# Shaping a minibinder against an ester cyclase

The target was an ester cyclase, or possibly one domain of it, from unclassified Acidobacteriota.

Target sequence: MSAMEVTRMNGENKALCRRVVDCINSRQLDEGAALHAPFYVYQGPGMQFRGPEGWRQLVTMYLNAFPDMVLQIDDVIAEGDKVALRFTAKGTHRGELAGINGTGRPVTVPCISVMRFANGKIIEEYEVFDNLGLFQSIGRMPALTAEV

Starting minibinder: SAVRAYISRASRLVIEILAVLRRIMRSSGGEREGLEKELEKLLDELERAYAKREEIEELIERDEGGEISESSARANLNFVLSSAEYLLSKYRR

The predicted pose of the binder on its target:
Amino acid sequence: MSAMEVTRMNGENKALCRRVVDCINSRQLDEGAALHAPFYVYQGPGMQFRGPEGWRQLVTMYLNAFPDMVLQIDDVIAEGDKVALRFTAKGTHRGELAGINGTGRPVTVPCISVMRFANGKIIEEYEVFDNLGLFQSIGRMPALTAEV
Amino acid sequence: SAVRAYISRASRLVIEILAVLRRIMRSSGGEREGLEKELEKLLDELERAYAKREEIEELIERDEGGEISESSARANLNFVLSSAEYLLSKYRR
């Protein structure tokens, strides 16, 4: 594979990664789901989802809790068939998350995903972010921890 | 629903455990001993809740739970279970 072909493939994979983020930010979830292969696997800490529908389930959970969520891309690094995406998820806890009613608190969550690509689709994703930090943020409201 | 109630309870246990852990980090003497006893009680409750996870997964598979859409029920459950697994593995042998 020539250096020009490698550069083009990296650019294509980066663009696909950015397109997924754009779909989330613009609420085009049908289009975002279609960017994932039928055999797509997402792996987070203790979490695994499969296929475009698994991706949609995960994103929908966050959008229900944070209707104003915006993903801000911080870094995009491509090598081989992979893209490493560093991004920051920002939103306001207005809806229910894991049975905890909206607290009105803003949240900022740094995230890192490594995605693998084949045939113009995302086939694998490994993501880390601070689940417990998120729980701490939404648990700070006096009504949730109820000191009466 | 049973699914919503389970997820909510498990989440509140996680939140409460995190609050107690933070207080332990800032405590000493007798206050610390009392907080450590509370932590053990909460971890016992979380462990019992975690043990029932397969029952809840089956309810989601068969019937949606009715109160949580299919698109979010598995995600919310996995979100809380990943946190519960971490806390139990770190603070229970």

All structures and binding effects described here were computed, not measured.

## Helix 3 and its neighbours

The first candidate, E85L, showed essentially unchanged predicted binding. The binder's Glu85, on helix 3, only grazed target Gly46, and leucine found no lasting contact, so the added hydrophobic surface probably had nothing to cover. The starting design remained the parent, meaning the best design so far, on which the next candidate was built.

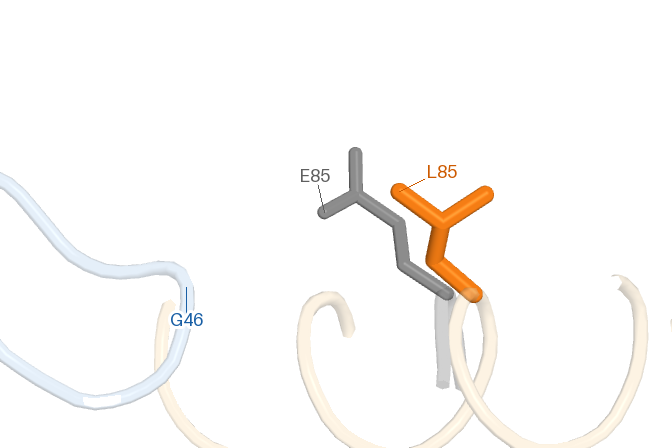
E85L beside target Gly46, with the old side chain gray, the new one orange and target residues blue. The close-ups each come from a single predicted structure, whose polar contacts are dashed; the text follows the consensus of the predictions, so the two can differ.

Carrying L18M/S71E/S82N, the binder was predicted to attach far less firmly. In the parent, Leu18 on helix 1 lay against target Leu132 and Gln136. On helix 3, Ser71 brushed target Glu53, Gln57 and Thr60, while Ser82 hydrogen-bonded to target Asn131. The candidate could not be placed reliably on the target, leaving the responsible replacement unknown.

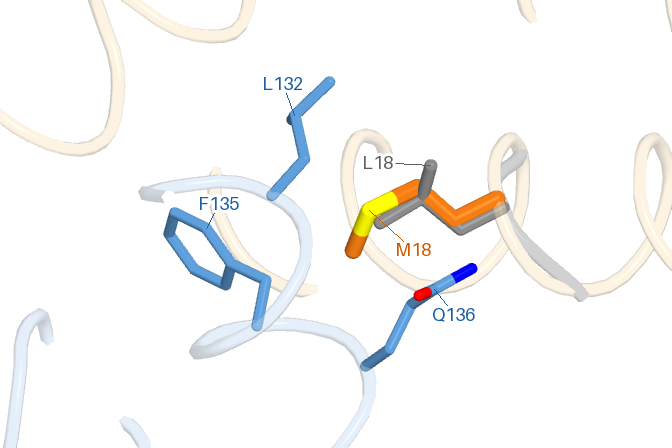
L18M overlaid on the parent's pose, with target Leu132, Phe135 and Gln136.

F79M was expected to strengthen the complex, and it gave a new parent. Phe79 on helix 3 had rested against target Met61, Leu97, Leu134 and Phe135. Met79 kept the Leu97 contact and used its own backbone to hydrogen-bond to target Asn131. Nearby, binder Ala75 gained packing against target Met47, Asn78 took over from Ser82 against target Gly46, and Leu87 lost touch with target Leu132. A flexible hydrophobic chain may have let the helix settle better than a rigid ring did.

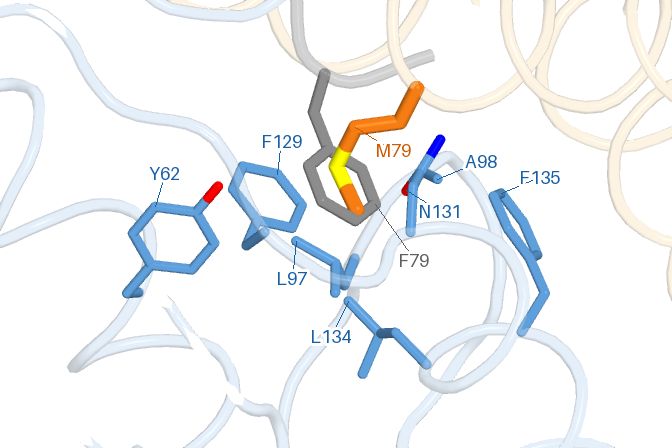
F79M among target Leu97, Asn131, Leu134 and Phe135.

Modelled binding with S8E/N78Q/M79W worsened sharply, and no dependable bound structure emerged. The parent's Ser8, on helix 1, had hydrogen-bonded to the backbone of target Gly99, while its Asn78 and Met79 touched target Gly46 and Leu97, respectively. Every replacement enlarged a side chain already in contact, so crowding was plausible, though none could be blamed individually.

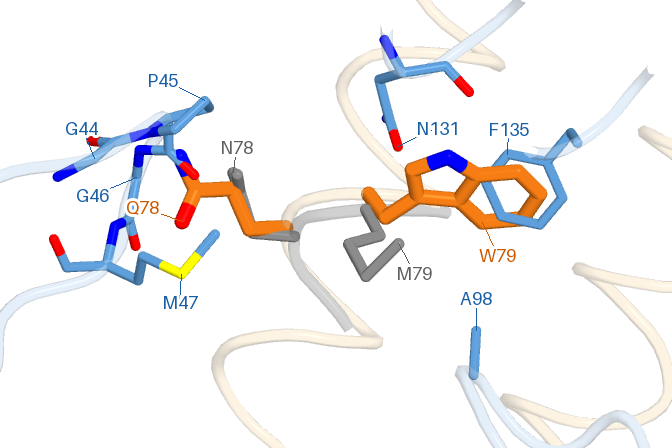
M79W and N78Q overlaid on the parent's pose, near target Gly46, Met47, Asn131 and Phe135.

## Facing the target's loops

What happened to predicted binding with S11A/R22E/N76Y was that it went up, and all three replacements were carried forward. On helix 1, Ala11 gave up serine's hydrogen bond to the backbone of target Ala98 but stayed against target Ile100. Binder Arg22 had sat near another positive charge, target Arg140, whereas Glu22 formed a salt bridge with it.

On helix 3, Asn76 had also hydrogen-bonded to the backbone of target Ala98. Tyr76 exchanged that bond for broader packing across target Met61, Leu97 and Ala98, while binder Met79 moved its packing from target Leu97 to Asn131. Both the charge pairing and the ring's coverage of a hydrophobic patch could have helped, but they were not tested separately.

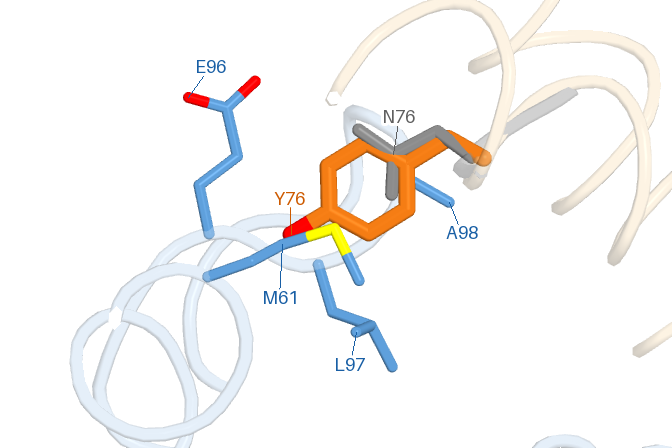
N76Y with target Met61, Glu96, Leu97 and Ala98.

The E22D/A75E/V80I candidate showed much poorer computed binding and had no convincing placement on the target. Aspartate shortened the side chain that had reached target Arg140. Glutamate put a charge where binder Ala75 had nestled against the hydrophobic target residues Met47, Phe49 and Met61. Isoleucine enlarged Val80, which had only skimmed target Ala98 and Phe135. Burying a charge at position 75 seemed a likely cost, but the others may have contributed.

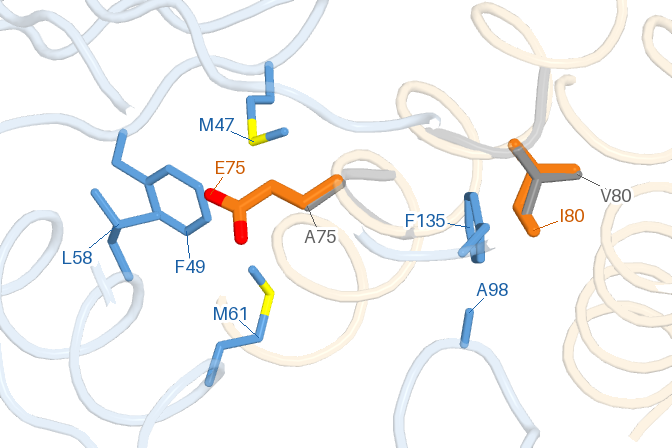
A75E and V80I overlaid on the parent's pose, with target Met47, Phe49, Met61, Ala98 and Phe135.

With N78A, the binder was predicted to attach more firmly, and this candidate became the parent. Asn78 on helix 3 had both touched target Gly46 and hydrogen-bonded to its backbone. Alanine kept only the packing, so the contacts alone did not explain the gain. Perhaps the bond had not repaid the cost of stripping water from asparagine, or alanine's preference for helices steadied this stretch.

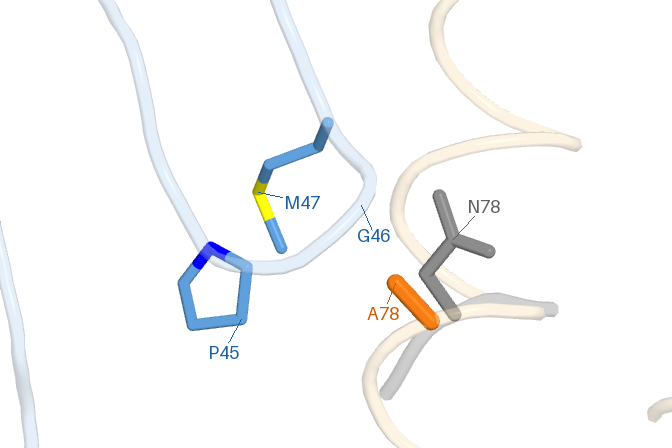
N78A beside target Pro45, Gly46 and Met47.

R4Q/I7V/L18I, all on helix 1, was expected to weaken the complex greatly. Binder Arg4 had formed a salt bridge with target Glu96, which Gln4 hardly reached. Val7 preserved the contact with target Ala98, while Ile18 kept target Leu132 and Gln136 but lost Phe135. Binder Arg12 also left target Ile100, although Ile15 picked up target Gly139. The missing salt bridge and thinner hydrophobic packing may both have mattered.

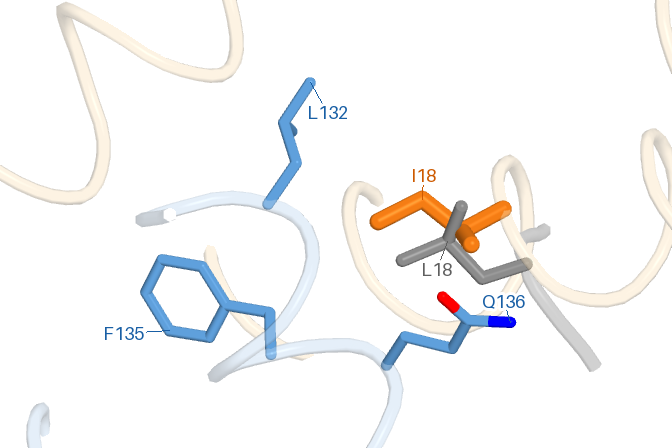
L18I with target Leu132, Phe135 and Gln136.

Computed binding with S8A/L59E/I68V held roughly level, and the parent was kept. Ala8 still lay against target Gly99, without serine's hydrogen bond to its backbone. Binder positions 59, on helix 2, and 68, in a loop, had no persistent target contact before or after.

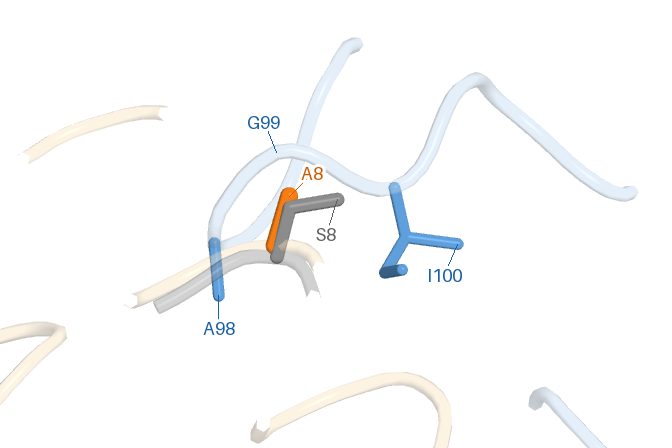
S8A beside target Ala98, Gly99 and Ile100.

## Around target Phe135 and Gly99

With M79Q, predicted binding went down steeply. In the parent, Met79 now sat against target Phe129, Asn131 and Phe135. Glutamine kept those contacts and the backbone hydrogen bond to Asn131, and even added a bond to target Tyr62. However, the binder shifted, and its Ser8 lost packing against target Gly99. Since glutamine and methionine are similar in size, this single replacement suggested that a polar amide suited the aromatic surroundings poorly, extra hydrogen bond or not.

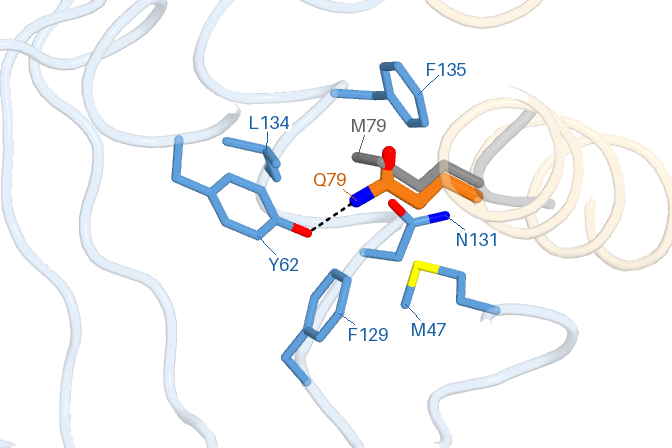
M79Q among target Tyr62, Phe129, Asn131 and Phe135.

The candidate with S8A alone showed about the same modelled binding as the parent and was not adopted. Again, alanine retained the packing against target Gly99 and dropped the hydrogen bond, implying that serine's hydroxyl contributed little.

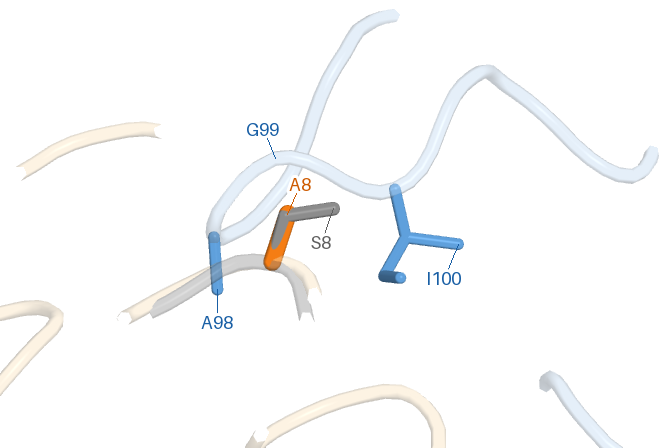
S8A with target Ala98, Gly99 and Ile100.

Carrying A11L/L18V/M79D, the binder was expected to hold on far less firmly, and its position on the target was uncertain. Leucine added bulk where Ala11 had met target Ile100, and valine shortened the side chain that had spanned target Leu132, Phe135 and Gln136. Aspartate brought a charge to Met79's place beside target Phe129 and Phe135. A penalty there would fit the glutamine result, though this candidate could not isolate it.

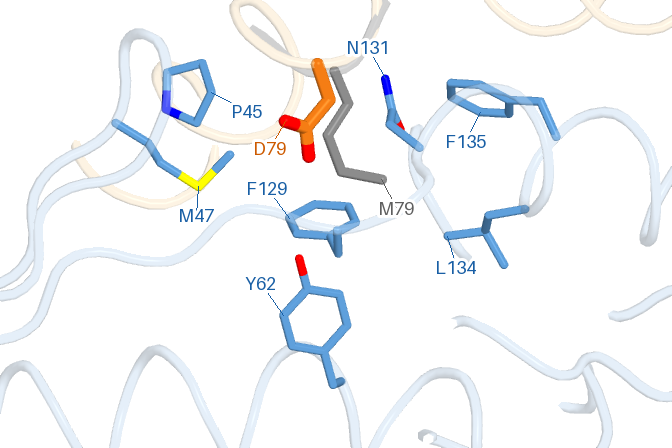
M79D overlaid on the parent's pose, with target Tyr62, Phe129, Asn131 and Phe135.

## Helix 2 and the following loop

E40S was expected to leave the complex about as stable as before, and the parent stayed. Neither glutamate nor serine at this helix 2 position made sustained contact with the target. Elsewhere, binder Ile15 reached target Gly139 and binder Ser71 hydrogen-bonded to target Gln57, without evident benefit.

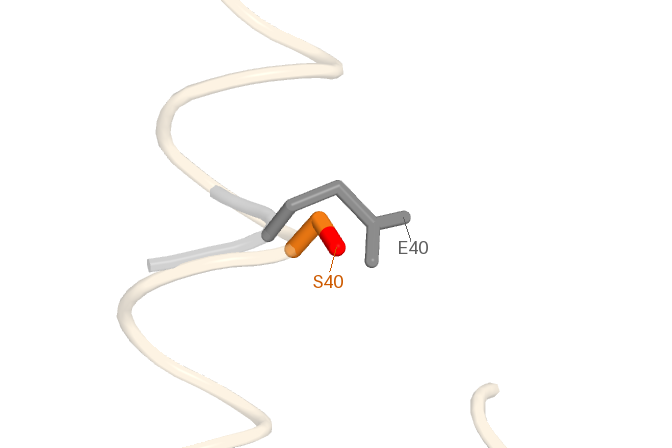
E40S, with no target residue close enough to be drawn.

Predicted binding with E64K also held, and the replacement was not kept. This binder loop residue had no regular target partner with either charge, which probably explained the tolerance. Binder Met79 lost its contact with target Phe129 at no apparent cost.

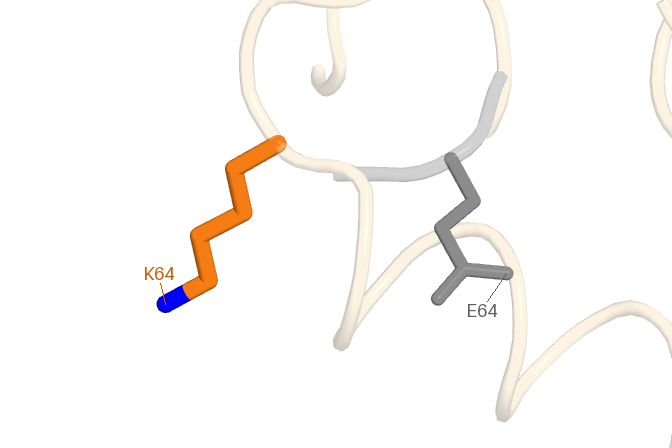
E64K with the parent overlaid on the candidate's pose and no target residue near enough to draw.

## Where helices 1 and 3 meet the target

What happened to computed binding with R12V/Y76F/S83E was that it fell a long way, leaving no trustworthy bound arrangement. The parent's Arg12 had leaned on target Ile100, and its Tyr76 had covered target Met61, Leu97 and Ala98. Its Ser83 had hydrogen-bonded to target Asn131 while touching Phe135. A larger, charged glutamate might have fitted badly there, but the loss of arginine's reach or tyrosine's hydroxyl could not be ruled out.

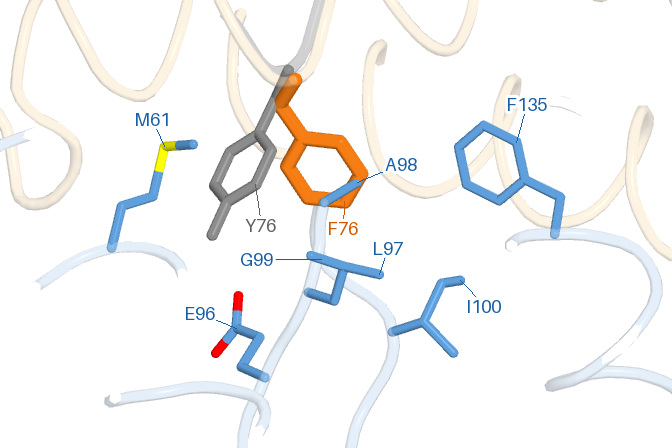
Y76F overlaid on the parent's pose, near target Met61, Leu97 and Ala98.

The I15E candidate showed far poorer predicted binding. Ile15 on helix 1 had fitted against target Ile100, Phe135 and Ile138, and with glutamate no reliable complex was found. The likely reason was that a carboxylate there would give up both hydrophobic packing and its surrounding water.

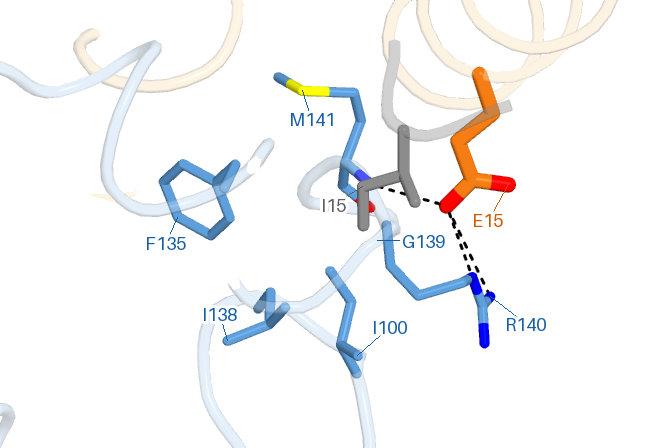
I15E with target Ile100, Phe135 and Ile138.

Carrying V80E, the binder was likewise predicted to attach much less firmly, with no well-defined docking position. Val80 on helix 3 had made only glancing contact with target Phe135, too little to explain so large a loss. Glutamate may have pushed a charge toward that ring or disturbed the binder's own packing.

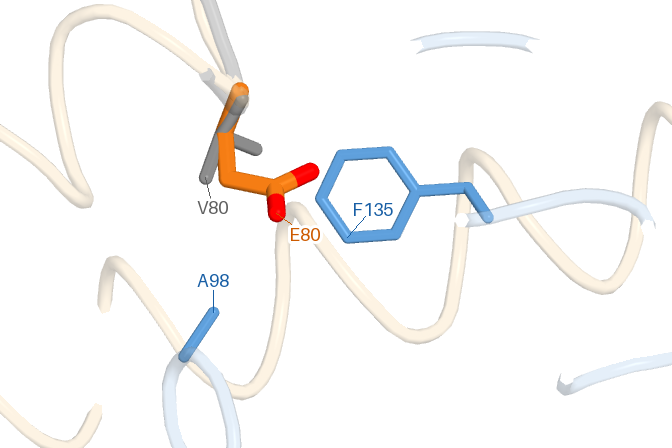
V80E overlaid on the parent's pose, beside target Ala98 and Phe135.

## The whole interface

The best design overall was the N78A candidate, which carried S11A/R22E/N76Y/N78A/F79M relative to the start. It was predicted to bind far better than the starting design, through a confidently modelled interface.

Final sequence: SAVRAYISRAARLVIEILAVLERIMRSSGGEREGLEKELEKLLDELERAYAKREEIEELIERDEGGEISESSARAYLAMVLSSAEYLLSKYRR

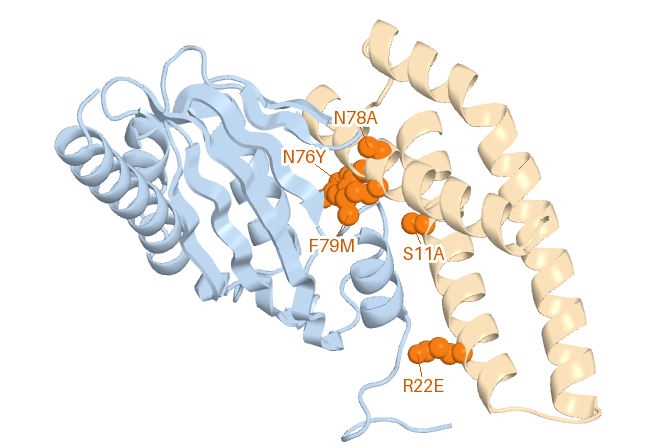
The final complex, with the target pale blue, the binder pale orange and side chains that differ from the start as orange spheres.

The predictions favored a binder that covered the target's hydrophobic surface with helices 1 and 3. On helix 1, Val14, Ile15 and Leu18 gathered around target Phe135, with Ala11 against target Ile100. On helix 3, Tyr76 covered target Met61, Leu97 and Ala98, and Tyr86 met target Leu132. The clearest preferences were for flexible, nonpolar methionine over phenylalanine or glutamine at binder position 79, and for small alanine over asparagine at 78.

The favored design also paired Arg4 and Glu22 with the opposite charges of target Glu96 and Arg140, kept Ala75 small beside target Phe49, and offered Ser82 and Ser83 as hydrogen-bond partners for target Asn131. Those positions changed only in combinations, so their individual worth was less certain.

Binder positions 8, 40, 59, 64, 68 and 85 each tolerated a replacement without predicted gain. Above all, the predictions argued against a negative charge at binder position 15 or 80 and against a polar side chain at 79, even one that added a hydrogen bond.